The surface this nanobody covers is a largely hydrophobic patch on a plasmid stabilization protein from Campylobacterales, where the end of a helix meets neighbouring strands, loops and the N-terminus. All structures and binding effects here are a prediction model's estimates, and none has been measured.

Target sequence: MKIEIEYLKKPHKFFAKNSHILTKAQSNQLIIKAIKKILLIEDINVDVKNLKGNLKDYYRVRQGKVRILFEFQNNTIIIKAIVNDIDFRGDVYK

Starting nanobody: QVQLVESGGGLVQAGGSLRLSCVVSGSVSNPISMGWYRQAPGKQRELVAAIIGQFLTIYVDSVKGRFTISKDNAKKTVYLQMNSLKPEDTADYFCNLLMTLNGKNSVWGQGTQVTVSS

Predicted starting complex, target first:
């Protein structure tokens, strides 16, 4: 099973500043776990949600206080944003 | 209330083709995923192909290049086009629809048997 993952500008900025919190490799593993849970491949303990309202086409996976926002486009998983709750108090998905 | 009905299975010679259909009845808005799974006698059920959201298609390696999953939202139908069939593709094929991640709210069809003879 091959999964294509693309990181947009905000996640690249996050890694440049915060790789001690979450590396790109760790982010990839969280996304793969989320996909395996969605596909009923394994009973995996991963915190993944489909968002609601104006973000209804977006998904969020969380590990600790870090949240990864992603969507599915053109046969690719697009990582839109990565945020740390400690560093932000507003609506991070705007 | 949501039901899935598979069709299109049957007996086919190796190298042949079949098209499976999965018709969704009932009220469903924006399922998280729709997929085909298969189970051969004495084996665990395995993923064959899935659509996550509207555009992301996932195939297991053993069928990649031979099988194509697609959907027709107007007909509420998911298809599996199976080409270049091999005896090892012999299995009961099930459609699944995942509606929510929390509570694992998914629906299975009854299955349609595919038998590939050499």
């Amino acid at each position: 099973m091959k999964i294509e993952i693309e990181y947009l500008k905000k996640p690249h900025k996050f890694f440049a500043k915060n790789s001690h919190i979450l590396t790109k490799a760790q982010s990839n593993q969280l996304i793969i776990k989320a996909i395996k849970k969605i596909l009923l491949i394994e009973d995996i303990n991963v915190d993944v949600k489909n968002l609601k309202g104006n973000l209804k086409d977006y998904y969020r996976v969380r590990q600790g206080k870090v949240r990864i926002l992603f969507e599915f486009q053109n046969n690719t998983i697009i990582i839109k944003a990565i945020v740390n709750d400690i560093d932000f108090r507003g609506d991070v998905y705007k | 209330q949501v039901q899935l009905v598979e069709s299109g299975g049957g007996l086919v010679q190796a190298g042949g083709s079949l098209r499976l259909s999965c018709v969704v009845s009932g009220s469903v808005s924006n399922p998280i995923s729709m997929g085909w799974y298969r189970q051969a006698p004495g084996k665990q059920r395995e993923l064959v192909a899935a659509i996550i959201g509207q555009f992301l298609t996932i195939y297991v390696d053993s069928v990649k290049g031979r099988f194509t999953i697609s959907k027709d939202n107007a007909k509420k139908t998911v298809y599996l086009q199976m080409n270049s069939l091999k005896p090892e593709d012999t299995a009961d094929y099930f459609c699944n629809l995942l509606m929510t991640l929390n509570g694992k709210n998914s629906v299975w069809g009854q299955g349609t048997q595919v038998t590939v003879s050499s």

Numbering is sequential along each chain, with no antibody scheme. Each step mutates the template, meaning the best design so far. Mutated residues are always the binder's, and the residues they touch are the target's.

The first step is I52G in CDR2, where Ile52 rests against the target's Ile35, Ile38, Leu39 and Phe72. Judged against the template, it confers greatly diminished predicted binding. No reliable pose emerges, probably because glycine leaves this hydrophobic pocket empty.

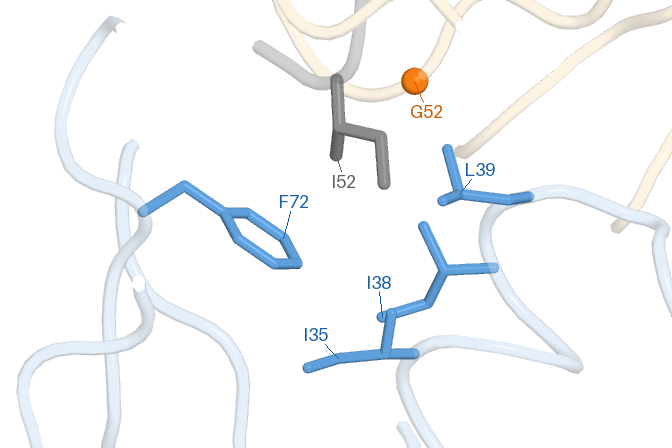
I52G beside target Ile35, Ile38, Leu39 and Phe72, with the old side chain gray, the new one orange and target residues blue. Here and below, any dashes link polar atoms that lie close in one sampled model; the discussion ignores those that don't recur across predictions.

K104Y replaces a CDR3 lysine that forms a salt bridge with the target's Asp43. Relative to the template, it is likely neutral for binding and is not kept. The tyrosine lies against Lys37 and Leu40 and hydrogen bonds to the Lys37 backbone, which may offset the lost charge pair.

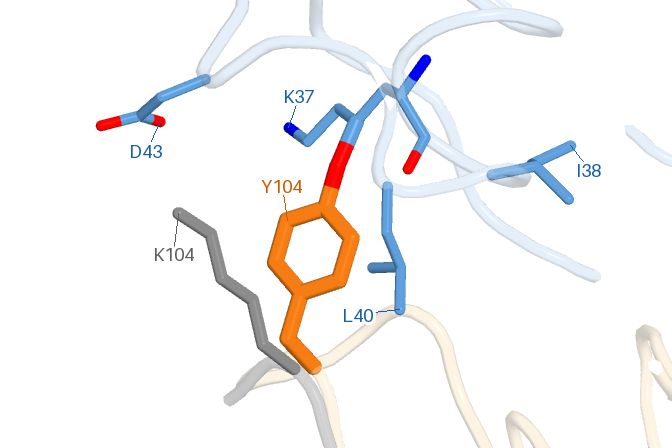
K104Y with target Lys37, Leu40 and Asp43.

L101V shortens a CDR3 leucine that contacts the target's Ile38, Val48 and Lys49. Introduced into this binder, it is a predicted setback and is dropped. Valine keeps Val48 and picks up Lys37, including a backbone hydrogen bond, but loses Ile38 and Lys49. Leucine's extra reach seems to matter.

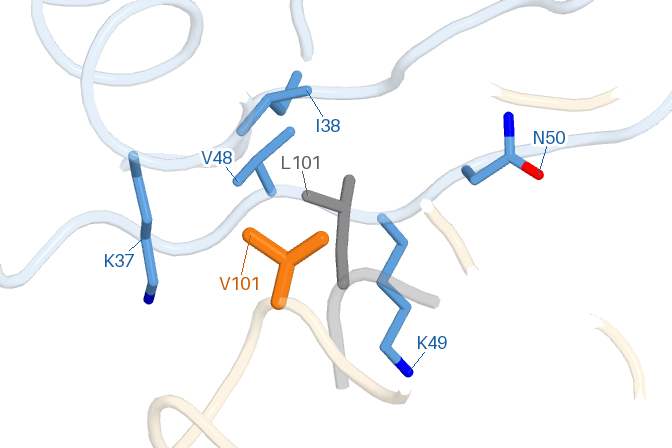
L101V with target Lys37, Ile38, Val48 and Lys49.

The next step combines I32Y, A50F and L56T. In CDR1, Ile32 leans on the target's Ile38 and Tyr59. In CDR2, Ala50 grazes Leu39, while Leu56 covers Phe72, Asn75 and Ile77. The thing to know about this set is that it greatly weakens the modelled interaction. The binder cannot be placed reliably. The new rings may crowd the interface, or threonine may cover too little, but the effects cannot be separated.

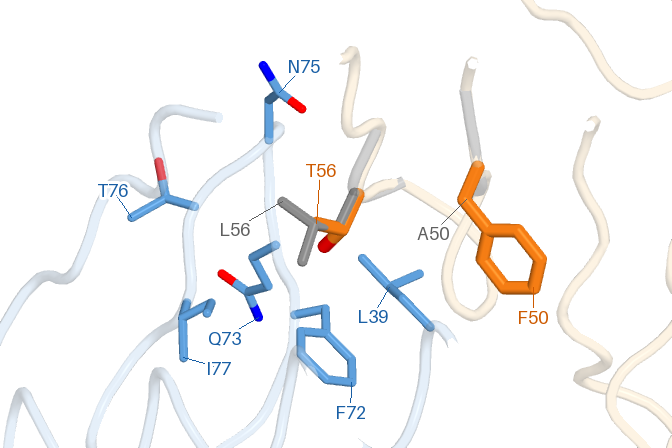
L56T and A50F, overlaid on the earlier pose, with target Leu39, Phe72, Asn75 and Ile77.

I32L, I58D and N102Y come together. Ile32 touches the target's Ile38 and Tyr59, Ile58 in CDR2 lies on Met1 and Leu39, and Asn102 in CDR3 brushes Lys49. Against the template, the trio confers much poorer predicted binding, with no trustworthy pose. A carboxylate against methionine and leucine is a plausible culprit, although I58D is not tested alone.

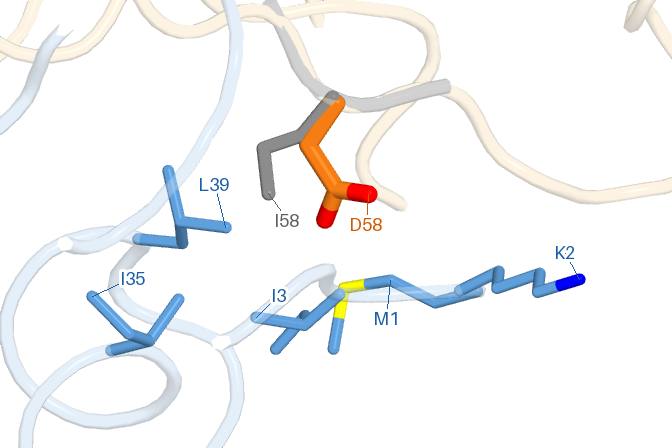
I58D, overlaid on the earlier pose, with target Met1, Ile3 and Leu39.

S33W enlarges a CDR1 serine that only just reaches the target's Ile38. It is likely very detrimental to binding. The model settles on no pose, which suggests that a broad, rigid indole does not fit beside the helix.

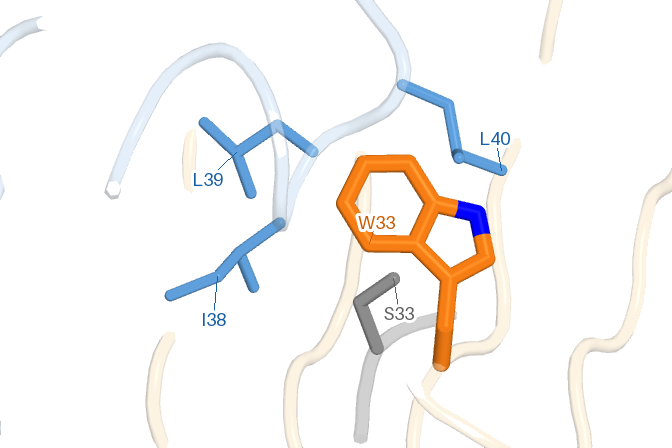
S33W with target Ile38, Leu39 and Leu40.

A50K, I52A and Y59R all alter CDR2. Ala50 grazes the target's Leu39, Ile52 fills the pocket around Ile38 and Phe72, and the binder's Tyr59 lightly touches Met1. Together they are a major predicted setback, leaving no dependable pose. Shrinking Ile52 echoes I52G, but the added charges could also contribute.

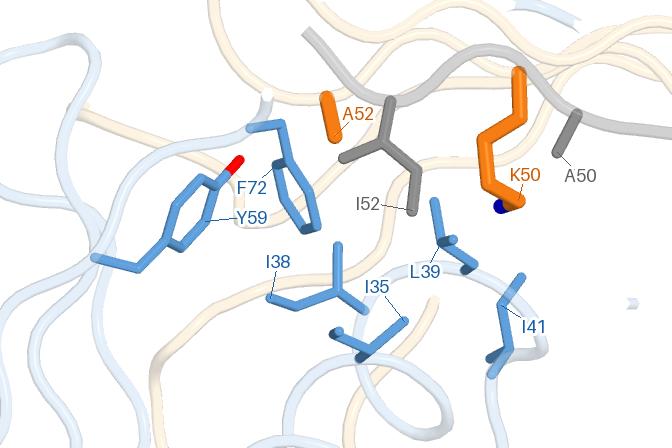
I52A and A50K with target Ile35, Ile38, Leu39 and Phe72.

L56P replaces the leucine covering the target's Phe72, Asn75 and Ile77. This mutation is expected to weaken the interaction severely, and the binder's placement becomes uncertain. Proline offers less reach, lacks a backbone NH and may distort CDR2.

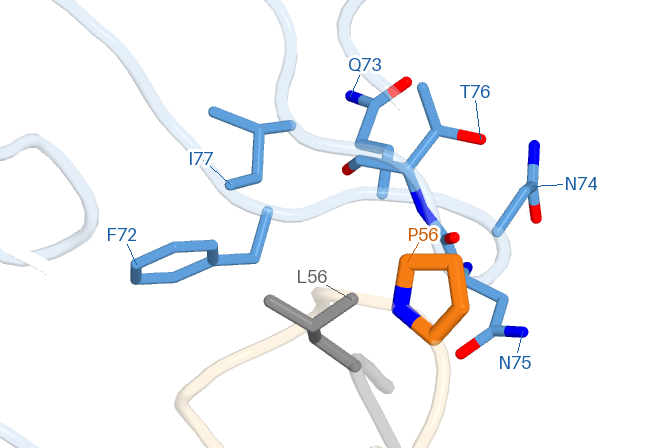
L56P, overlaid on the earlier pose, with target Phe72, Asn75 and Ile77.

I52E returns to the isoleucine among the target's Ile35, Ile38, Leu39 and Phe72. Compared with the template, it confers sharply reduced predicted binding, again without a credible pose. Burying an unpartnered charge is costly, so with I52G this suggests the pocket needs both bulk and hydrophobicity.

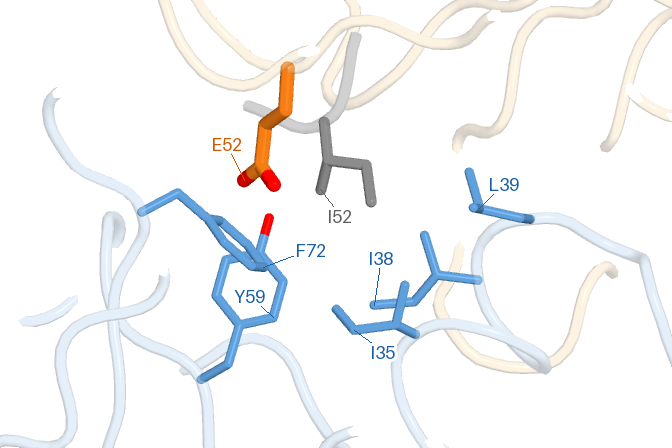
I52E, overlaid on the earlier pose, with target Ile35, Ile38, Leu39 and Phe72.

I32L now appears alone, changing the branching of the residue on the target's Ile38 and Tyr59. It is likely neutral for binding, so isoleucine stays. Leucine moves over to Asn50, and the binder's Phe55 gains a backbone hydrogen bond with Asn75. The earlier loss with I32L therefore probably involved I58D or N102Y.

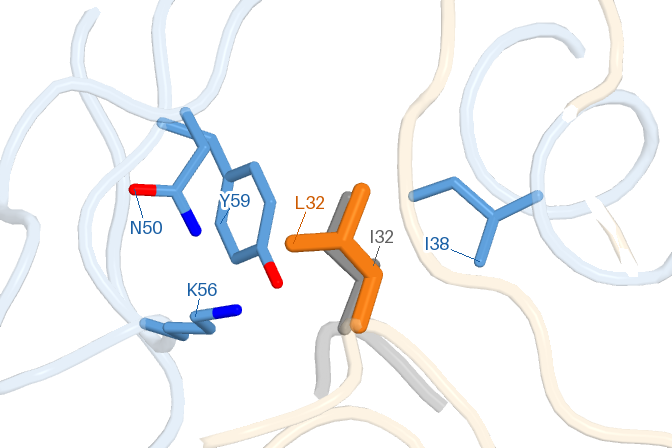
I32L with target Ile38, Asn50 and Tyr59.

A50G, F55L and L101V each trim a side chain. Ala50 skims the target's Leu39, Phe55 in CDR2 skims Asn74 and Asn75, and Leu101 contacts Ile38, Val48 and Lys49. In this binder, the combination is a large predicted setback, with no reliable pose. L101V is already unfavorable alone, and the others may compound it.

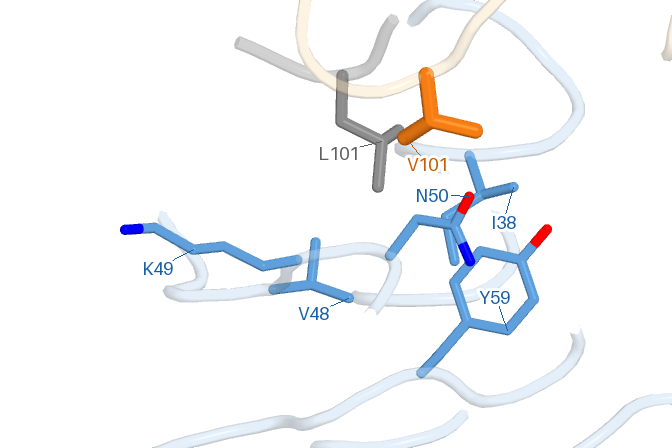
L101V with target Ile38, Val48 and Lys49.

L56F puts a ring in place of the leucine on the target's Phe72, Asn75 and Ile77. The thing to know about L56F is that it strengthens the predicted interaction, and this design becomes the template. Phenylalanine keeps those partners, adds Thr76 and makes a backbone hydrogen bond with Asn74. The binder's Ile58 gains Ile3, while its Ile52 loses Ile35. The larger, flat side chain probably covers this surface more fully.

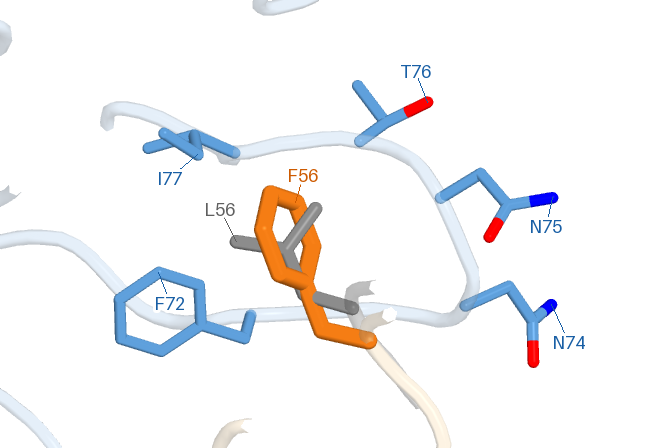
L56F with target Phe72, Asn74, Asn75, Thr76 and Ile77.

S33K, F55V and G103R arrive together. Ser33 grazes the target's Ile38, Phe55 grazes Asn74 and Asn75, and Gly103 in CDR3 has no steady partner. Judged against the template, they confer improved predicted binding, and all are carried forward. Lys33 lies along Ile38 and Leu39, perhaps because its slim, flexible chain fits where tryptophan does not. Val55 settles on Gln73 and Asn74, Arg103 finds no steady contact, and the binder's Tyr37 loses packing against Leu39. No single mutation can claim the gain.

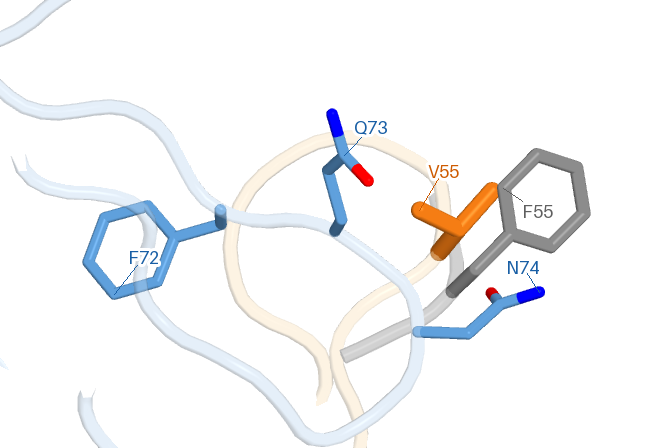
F55V with target Phe72, Gln73 and Asn74.

G53S adds a small side chain to a CDR2 position with no steady target contact. It is likely beneficial for binding and joins the template. Serine nestles against the target's Tyr59 and Phe72, and the binder's Val55 now reaches Phe72 too. It seems to fill a small gap beside these rings.

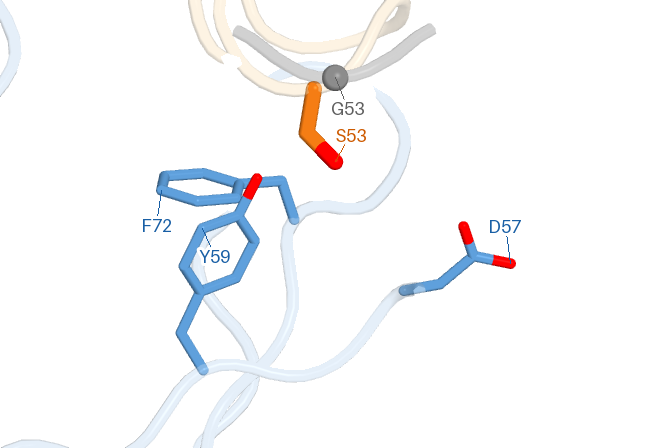
G53S with target Asp57, Tyr59 and Phe72.

A50I enlarges the alanine at the edge of the target's Leu39. Introduced here, it is a severe predicted setback, and no convincing pose remains. Light contact need not mean spare room, and a branched side chain may hold Leu39 away from its other partners.

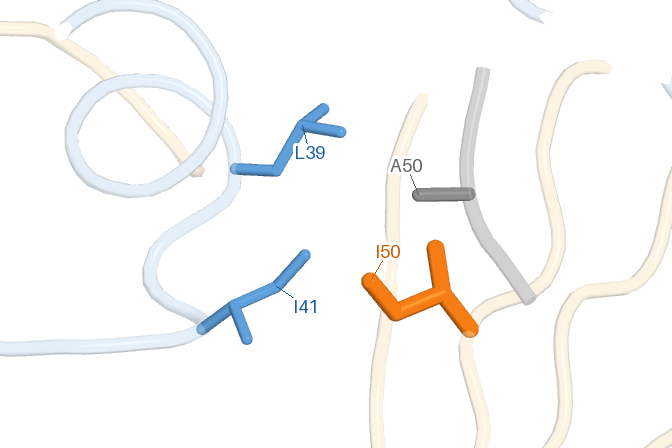
A50I with target Leu39 and Ile41.

N102D puts a charge on an asparagine that by now has no steady target contact. It is expected to leave the interaction essentially alone and is not adopted. Aspartate only brushes the target's Lys49, apparently too loosely to benefit from the opposite charge.

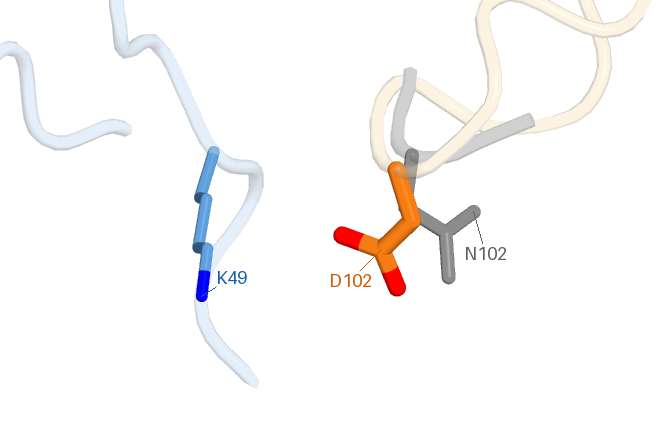
N102D with target Lys49.

T57I replaces a CDR2 threonine that initially hydrogen bonds to the target's Asn75 but only grazes it in this template. It confers far weaker predicted binding. The pose shifts, with isoleucine skimming Asn74, Asn75 and Thr76. The binder's Arg45, Phe56 and Ile58 gain Ile41, Asn74 and Ile79 respectively, but its Ser53 loses Tyr59 and Phe72, and its Val55 loses Phe72. Threonine may help position CDR2, though its own light contact does not explain so large an effect.

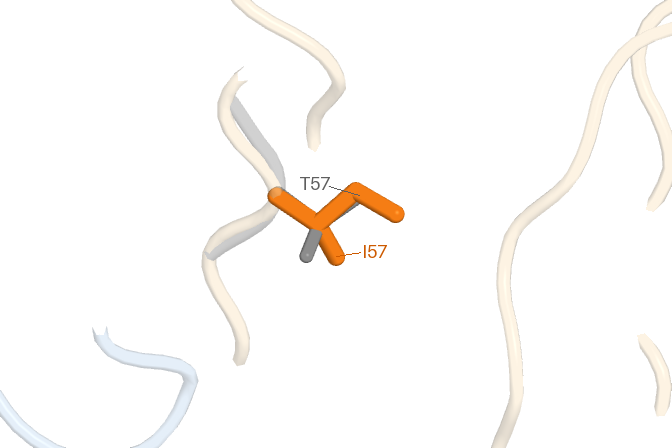
T57I, with the old binder overlaid on the new pose and no target residue close enough to draw.

K104H replaces a lysine that now only brushes the target's Asp43. Relative to the template, it is likely neutral and is not kept. Histidine makes no steady contact, while the binder's Leu101 gains Asn50. As with K104Y, the positive charge looks dispensable.

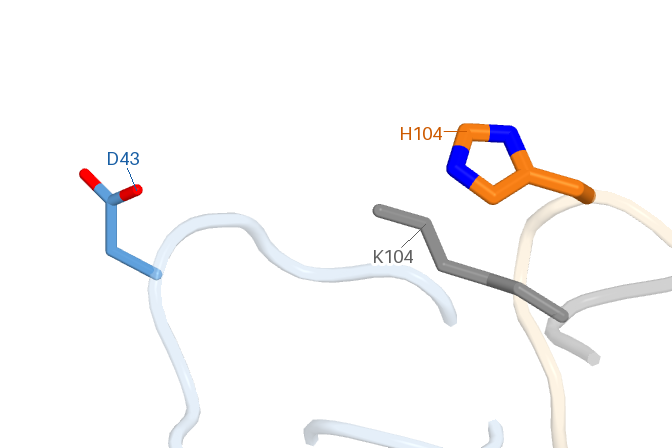
K104H with target Asp43.

L101V is tried in the current template, where Leu101 spans the target's Ile38, Val48, Lys49 and Tyr59. Here it is a large predicted setback. Valine barely reaches Lys49 and the pose shifts. The binder's Ile32, Lys33 and Leu47 lose Tyr59, Ile38 and Leu39 respectively, while Lys33 hydrogen bonds to Asn50 and the binder's Tyr37 and Asn96 meet Leu40. Leucine's length presumably anchors this side of the interface.

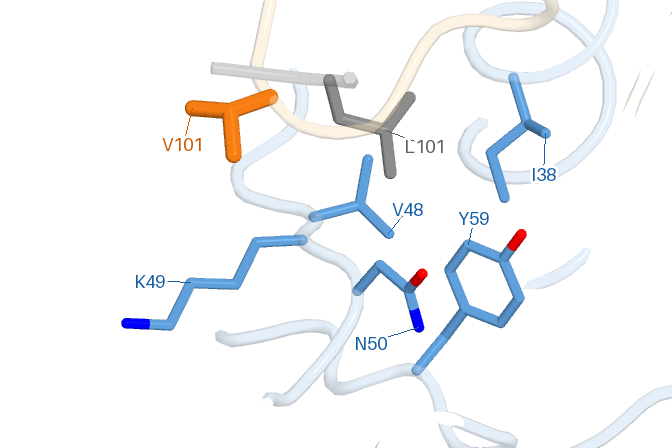
L101V with target Ile38, Val48, Lys49 and Tyr59.

The best design overall carries S33K, G53S, F55V, L56F and G103R. Its predicted binding is far better than the starting nanobody's, and its interface is modelled with confidence.

Final sequence: QVQLVESGGGLVQAGGSLRLSCVVSGSVSNPIKMGWYRQAPGKQRELVAAIISQVFTIYVDSVKGRFTISKDNAKKTVYLQMNSLKPEDTADYFCNLLMTLNRKNSVWGQGTQVTVSS

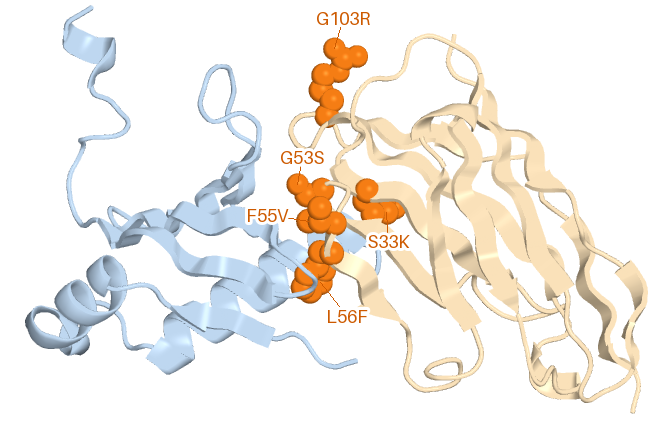
The final complex, with the target pale blue, the binder pale orange and side chains that differ from the start as orange spheres.

For this target, the predictions favor well-fitted hydrophobic cover of its Ile38, Leu39 and Phe72. On the binder, that means isoleucine at 52 in the central pocket, leucine at 101 reaching toward the target's Val48 and Tyr59, and phenylalanine at 56 over Phe72 and Ile77. A small serine at 53 completes the packing. Isoleucine at 58 also looks worth keeping, as do Lys33 and Val55, though the evidence for these comes from combined mutations. The binder's Leu47 and Leu98 add hydrophobic cover, and its Tyr37 and Asp61 hydrogen bond to the target's backbone, but none of these is tested.

The predictions also favor keeping Ala50 and Thr57, while position 32 accepts isoleucine or leucine, and 102 and 104 tolerate the substitutions tried alone. They argue against emptying or charging position 52, shortening 101, adding bulk at 50, and placing tryptophan at 33, proline at 56 or isoleucine at 57.